Scientist: The target is a bacterial methionine-tRNA ligase, possibly just one domain of it: MSNDLPKQAETRSAAETLSPSVDSSEIVNAGTPAIQAAAQQADEQIDIELFGRVKLRVGQIESAEKIEKSKKLLKLQVNLGPTYGKRQILAGISQFYQPEELVGRKIVVVANLKPAKLMGEESQGMLLAASNQDLSVLNLVDPGQDLEVGSEVR

The starting design is a 69-residue minibinder: SLSPKEEAIAFLERNIELYKKNGASERVIKYAEDLLEEYKAYEGDEDDGASPEFAYYIFMMILPDANLQ

This is the structural model for those sequences.
Amino acid sequence: MSNDLPKQAETRSAAETLSPSVDSSEIVNAGTPAIQAAAQQADEQIDIELFGRVKLRVGQIESAEKIEKSKKLLKLQVNLGPTYGKRQILAGISQFYQPEELVGRKIVVVANLKPAKLMGEESQGMLLAASNQDLSVLNLVDPGQDLEVGSEVR
Amino acid sequence: SLSPKEEAIAFLERNIELYKKNGASERVIKYAEDLLEEYKAYEGDEDDGASPEFAYYIFMMILPDANLQ
């Protein structure tokens, strides 16, 4: 227990699983058991300090296009306002949205993720979406039209 | 040890097995299988290996949690 609040997060498996450094033997030997255990640990309660470290912002999509070698991924250019600027964000929403309908849309973005590269493209954040269990419906989380780009989401 | 790409592939494969075991819809399973096949087929030159966390964000934030029913 690092502090009073995150005692449950100190169940070694939750913290270790959220860390990419989960013992390589668990990952290598089983391929999926460590990931499955992490999914079970992800249901643990968190304290508000942990949630507060996630920085969410209203973003506005300025452009969207398909990634040449992917049927699922779009790459989006998103304005996150003055603090976080403009970013490229990848999202697996191509089967639910055509690029042209996304332009101008306001969305909610996790702004403080480490950048990552997938399919040769960099992603500097992650949008939020909601879907039903059979994935017949997916909607981008909509913060409304009357908020300035870069507004905090809490 | 596995490369980041191999780790992401293993992660996706396990979740697909869980989807099948837990009776997820054909749409969910097909979506996950298509993503896996695209990722496997990609032969990018530099470090295109998304970490398991990145694969989790791209795939799992669109796909339902395989353990929640």
């Amino acid at each position: 227990m690092s502090n009073d609040l995150p005692k449950q997060a100190e169940t070694r498996s939750a913290a270790e699983t959220l860390s990419p450094s989960v013992d390589s033997s668990e990952i290598v030997n089983a391929g999926t058991p460590a990931i499955q255990a992490a999914a079970q640990q992800a249901d643990e309660q968190i304290d508000i300090e942990l949630f507060g470290r996630v920085k969410l912002r209203v973003g506005q999509i300025e452009s969207a296009e398909k990634i040449e070698k992917s049927k699922k991924l779009l790459k989006l250019q998103v304005n996150l306002g003055p603090t976080y600027g403009k970013r490229q964000i990848l999202a697996g929403i191509s089967q639910f949205y055509q690029p042209e309908e996304l332009v101008g849309r306001k969305i909610v973005v996790v702004a403080n993720l480490k950048p990552a590269k997938l399919m040769g493209e960099e992603s500097q954040g992650m949008l939020l979406a909601a879907s039903n269990q059979d994935l017949s419906v997916l909607n981008l989380v909509d913060p409304g039209q009357d908020l300035e780009v870069g507004s905090e989401v809490r | 040890s596995l490369s980041p790409k191999e780790e992401a592939i293993a992660f996706l494969e396990r979740n697909i097995e869980l989807y099948k075991k837990n009776g997820a819809s054909e749409r969910v399973i097909k979506y996950a299988e298509d993503l896996l096949e695209e990722y496997k087929a990609y032969e990018g030159d530099e470090d295109d290996g998304a970490s398991p966390e990145f694969a989790y964000y791209i795939f799992m934030m669109i796909l339902p949690d395989a353990n929640l029913q």

Where does it sit?

Colleague: The binder's second helix lies against the target's loops at Ser70 to Lys72 and Asp134 to Ser136, forming salt bridges with Lys72 and Asp134. Its third helix rests on largely nonpolar target residues, including Ala116, Leu118, Met126 and Leu138. All structures here, and all verdicts on whether binding rises, falls or holds, come from computation rather than measurement.

Scientist: Take F11Y. The binder's Phe11, in the first helix, has no consistent contact with the target. What does a hydroxyl do there?

Colleague: The variant scores level with the starting design. The pose moves, but Tyr11 finds no lasting partner either, so Phe11 stays.

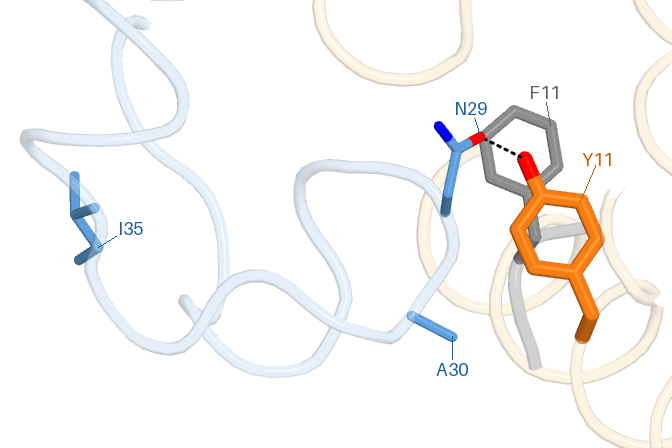
F11Y near the target's Asn29, Ala30 and Ile35, with the old side chain gray, the new one orange and target residues blue. Here and below, any dashes link polar atoms that lie close in one sampled model; the text goes by what most predictions agree on, which may be fewer bonds.

Scientist: What about S25N, V28A, E38R and F54L together? The binder's Ser25 and Val28 touch the target's Asp134, Glu38 hydrogen-bonds to Ser70 and the Lys71 backbone, and Phe54 rests on Ala116, Leu118 and Ser123.

Colleague: That is a poorer predicted binder, with no reliable placement on the target. Arginine beside the target's lysines may be repelled, and smaller side chains at 28 and 54 may loosen packing, but no single mutation can be blamed.

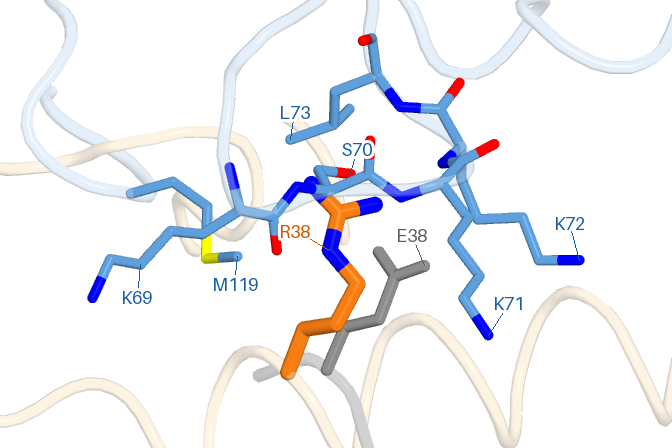
E38R, overlaid on the earlier pose, near the target's Ser70, Lys71 and Lys72.

Scientist: And Q69V? The binder's terminal Gln69 only grazes the target's Gln133.

Colleague: Predicted binding is essentially unchanged. The pose shifts, and valine is just as peripheral.

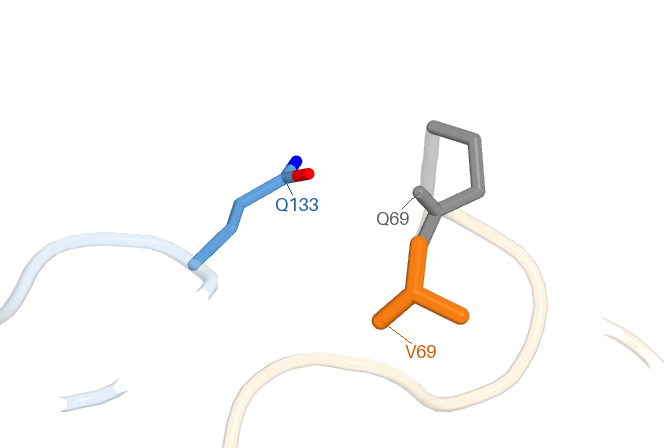
Q69V beside the target's Gln133.

Scientist: How does F54Y fare? That is the third-helix ring on the target's Ala116, Leu118 and Ser123.

Colleague: It performs about equally in silico. Tyr54 keeps Ala116 and Ser123 but leaves Leu118, while the binder's Asp48 reaches the target's Lys117 in an adjusted pose. The loss and gain may cancel.

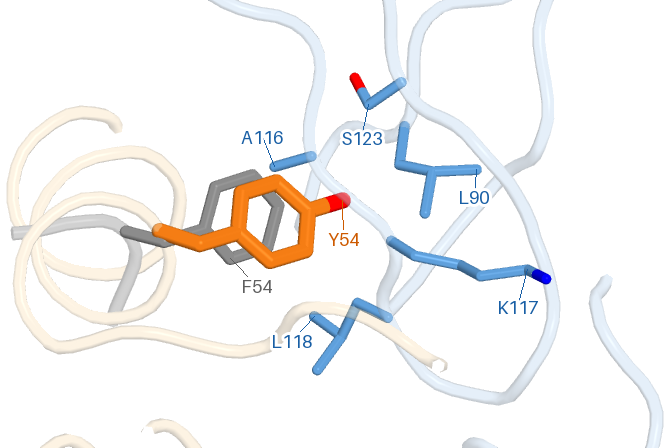
F54Y among the target's Ala116, Lys117, Leu118 and Ser123.

Scientist: Back in the first helix, Leu18 has no regular partner on the target. What happens with L18M?

Colleague: The modelled interaction holds steady. Although the binder moves, the more flexible methionine makes no lasting contact either.

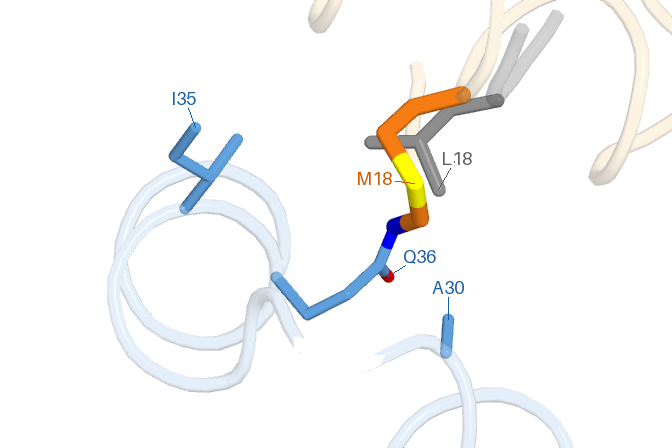
L18M, with the old binder overlaid on the new pose, near the target's Ala30, Ile35 and Gln36.

Scientist: And N67H, in the binder's tail, where asparagine brushes the target's Gln40?

Colleague: It scores on a par with the start. The pose changes, but histidine also only skims Gln40, probably too lightly to matter.

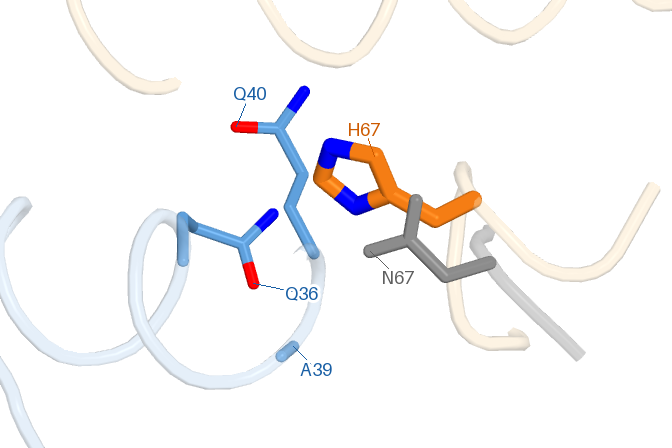
N67H near the target's Gln36, Ala39 and Gln40.

Scientist: Y57F removes a hydroxyl from a third-helix ring lying on the target's Leu113 and Met126. Does that matter?

Colleague: Not appreciably for predicted binding. Phe57 keeps both partners through a shift in pose, suggesting the hydroxyl adds little here.

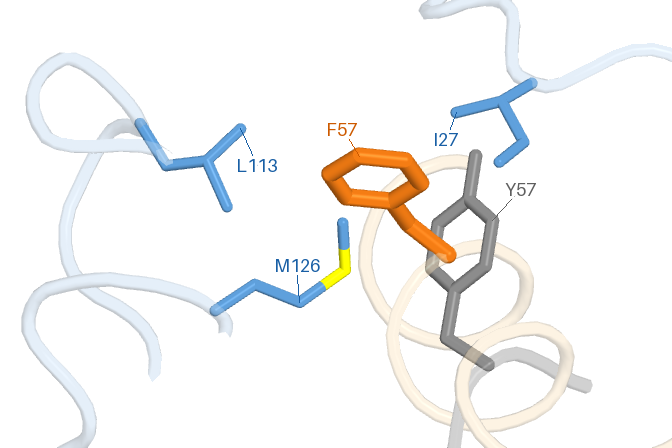
Y57F with the target's Ile27, Leu113 and Met126.

Scientist: Consider L18H, E38F, E53L and N67Y together. The binder's Leu18 and Glu53 lack stable contacts, Asn67 grazes the target's Gln40, and Glu38 bonds to Ser70 and Lys71.

Colleague: This variant underperforms in silico, and its pose is uncertain. Phenylalanine cannot make the glutamate's hydrogen bonds, and both variants replacing Glu38 lose a dependable pose, though each carries other mutations that could be responsible. The starting design remains the best design so far.

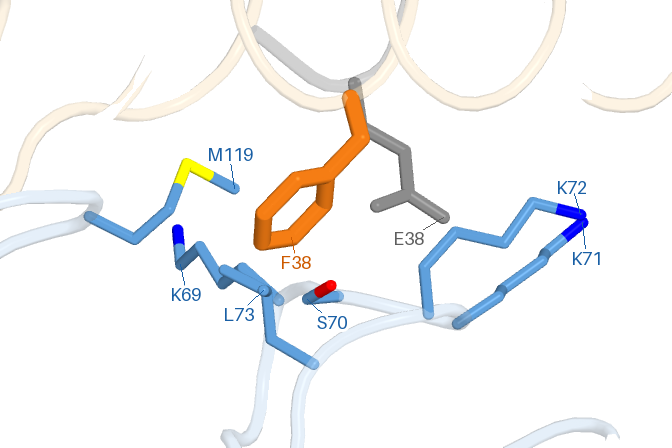
E38F, overlaid on the earlier pose, near the target's Ser70, Lys71 and Lys72.

Scientist: What of Y42F? The binder's Tyr42, in a loop, lies against the target's Met119 and Gly120 and hydrogen-bonds to the Gly120 backbone.

Colleague: It comes out about even in silico. The pose shifts and Phe42 keeps the packing without the hydrogen bond, so that bond looks dispensable.

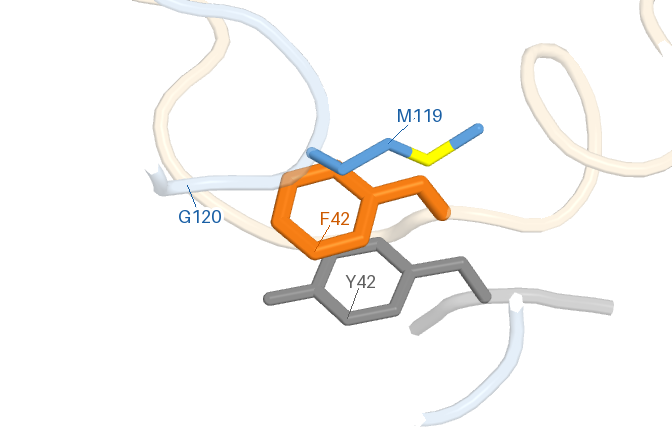
Y42F beside the target's Met119 and Gly120.

Scientist: M61Q puts an amide into the third helix, where methionine leans on the target's Met126. What follows?

Colleague: The modelled interaction gets much stronger, making this the best design so far. Gln61 keeps Met126, adds the target's Ala91, and hydrogen-bonds to the backbones of Gly92 and Leu127. As the pose adjusts, the binder's Ile58 also meets the target's Leu73. Glutamine has about methionine's reach but can both donate and accept hydrogen bonds, which probably suits backbone groups exposed amid this nonpolar surface.

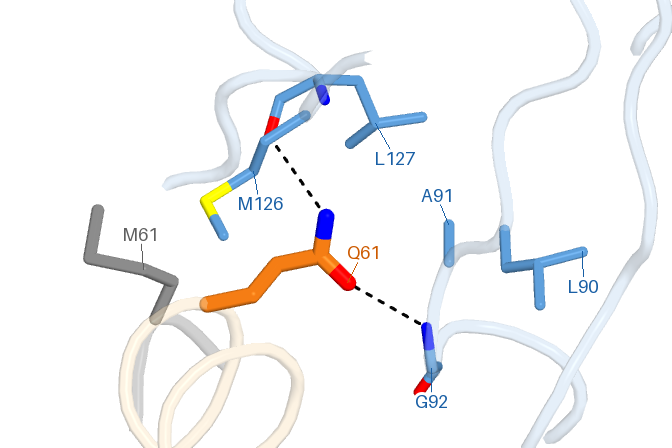
M61Q among the target's Ala91, Gly92, Met126 and Leu127.

Scientist: On that background, what does Y42D do? Tyr42 still touches the target's Met119 and bonds to the Gly120 backbone.

Colleague: It is a better predicted binder and becomes the best design so far. Asp42 contacts the target's Leu118 and hydrogen-bonds to the Met119 backbone. The binder repositions, and its Ser51 gains a backbone-to-backbone hydrogen bond with the target's Lys117. There are costs: the binder's Tyr57 loses Met126 and a hydrogen bond to Ser123, and its Lys30 approaches the target's like-charged Lys71. Since tyrosine and phenylalanine perform alike, the gain may come from a short polar side chain letting the binder settle against this stretch of backbone.

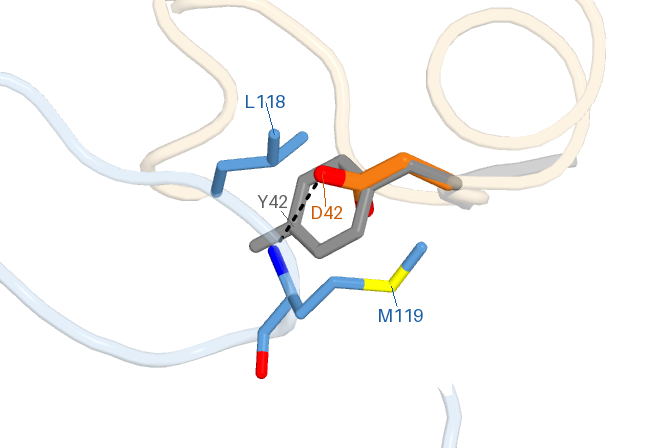
Y42D, with the old binder overlaid on the new pose, beside the target's Leu118 and Met119.

Scientist: Nearby, the binder's loop residue Ala50 lightly touches the target's Lys117. How about A50V?

Colleague: It scores far below the best design so far. Val50 still only grazes Lys117, but the pose moves. The binder's Tyr39 and Tyr57 pick up the target's Leu118 and Met126, while Tyr57 leaves Ala116 and Pro64 leaves Gln133. Those trades don't clearly explain so large a drop; perhaps a branched side chain distorts the loop.

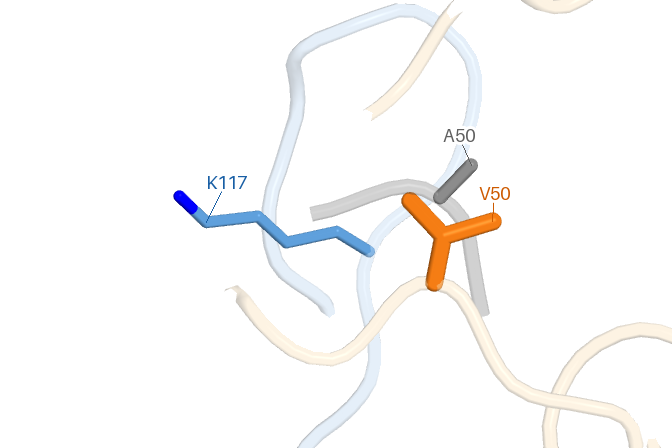
A50V beside the target's Lys117.

Scientist: Now G44F, D48Q, Y57M and I62V together. The binder's Gly44 and Asp48 have no settled contacts. Tyr57 now rests on the target's Leu113 and Ala116 and bonds to the Lys114 backbone, while Ile62 sits on Gly92, Leu135 and Leu138.

Colleague: The combination outperforms the best design so far in silico and replaces it. Phe44 finds no steady partner, and Gln48 skims the target's Lys117. Met57 lies on Ser123 and Met126 instead, while Val62 keeps isoleucine's packing and its backbone hydrogen bond to Ser131. In the new pose, the binder's Phe54 also gains Lys117. Less bulk at 57 and 62 might seat the helix better, but the credit cannot be divided among the mutations.

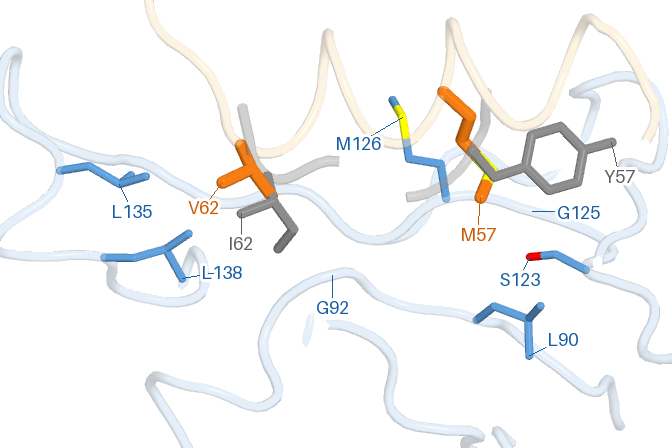
I62V and Y57M with the target's Gly92, Ser123, Met126, Leu135 and Leu138.

Scientist: What about N15Q, lengthening a first-helix side chain with no persistent target contact?

Colleague: Predicted binding stays much the same, and Asn15 is retained. Gln15 remains unengaged. The salt bridge from the binder's Arg27 to the target's Asp134 disappears, so it may not be essential.

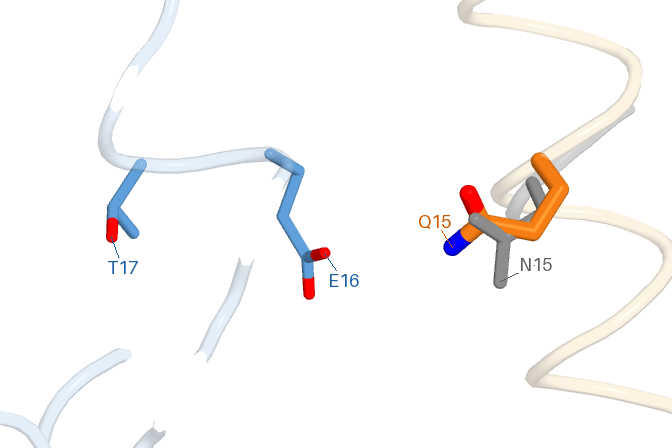
N15Q near the target's Glu16 and Thr17.

Scientist: And L63V? The binder's Leu63, just past the third helix, makes only glancing contact with the target's Leu135.

Colleague: The modelled interaction gets weaker. The pose shifts, yet valine grazes Leu135 just as leucine does, so the contacts leave this unexplained. Leucine may help support the binder's own fold.

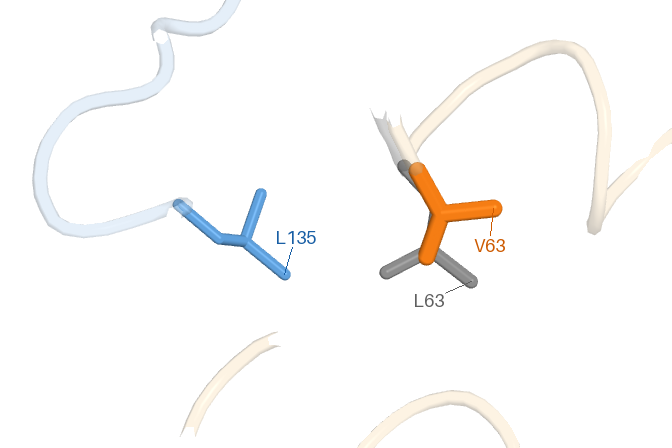
L63V beside the target's Leu135.

Scientist: Its neighbour Pro64 lies against the target's Gln133. What does P64L do?

Colleague: It gives a far poorer predicted binder. Leu64 still touches Gln133, but the binder moves. Its Tyr39 and Gln61 gain packing on the target's Leu118 and Leu127, while Ser51 loses its hydrogen bonds to Lys117 and Arg27 its salt bridge. Proline restricts the backbone, so it may hold a shape that keeps distant contacts aligned.

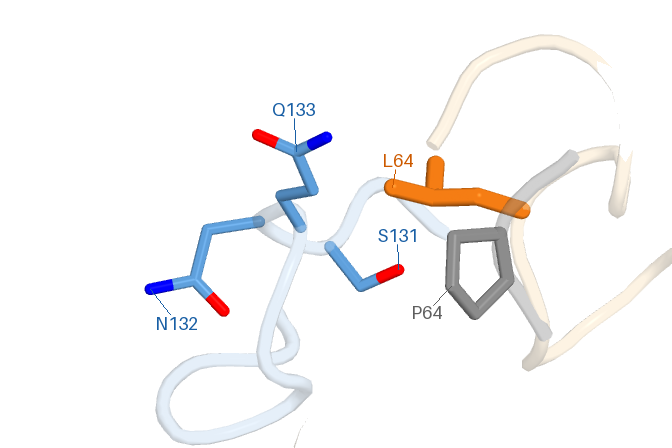
P64L near the target's Ser131, Asn132 and Gln133.

Scientist: Which design comes out best overall?

Colleague: The one carrying Y42D, G44F, D48Q, Y57M, M61Q and I62V. It scores far above the start and has a confidently predicted interface: SLSPKEEAIAFLERNIELYKKNGASERVIKYAEDLLEEYKADEFDEDQGASPEFAYMIFMQVLPDANLQ

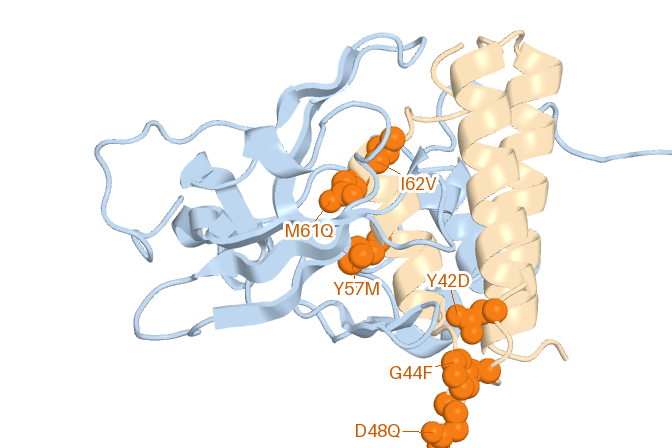
The whole final complex, with the target pale blue, the binder pale orange and side chains that differ from the start as orange spheres.

Scientist: So what does this target want from a binder?

Colleague: The predictions favor nonpolar packing combined with hydrogen bonds to the target's backbone. The clearest preferences are glutamine at binder position 61, reaching the target's Gly92 and Leu127, and aspartate at 42, reaching Met119, with the binder's Ser51 paired to Lys117.

Around these, the binder's Phe54, Met57, Ile58 and Val62 cover the surface formed by the target's Leu73, Leu118, Met126 and Leu138. Position 54 accepts either ring tried, and the support for Met57 and Val62 comes only from a combination. On the second helix, the binder's Tyr31 and acidic Asp34 and Glu38 meet the target's Ser70 to Lys72, while Ser25, Arg27 and Val28 gather around Asp134, though none is changed on its own.

Conservative swaps at binder positions 11, 15, 18 and 67, or valine at 69, offer little. The predictions argue against valine at 50 or 63 and leucine at 64, so keep Ala50, Leu63 and Pro64, modest as their contacts look. More tentatively, avoid a positive or aromatic side chain in place of Glu38.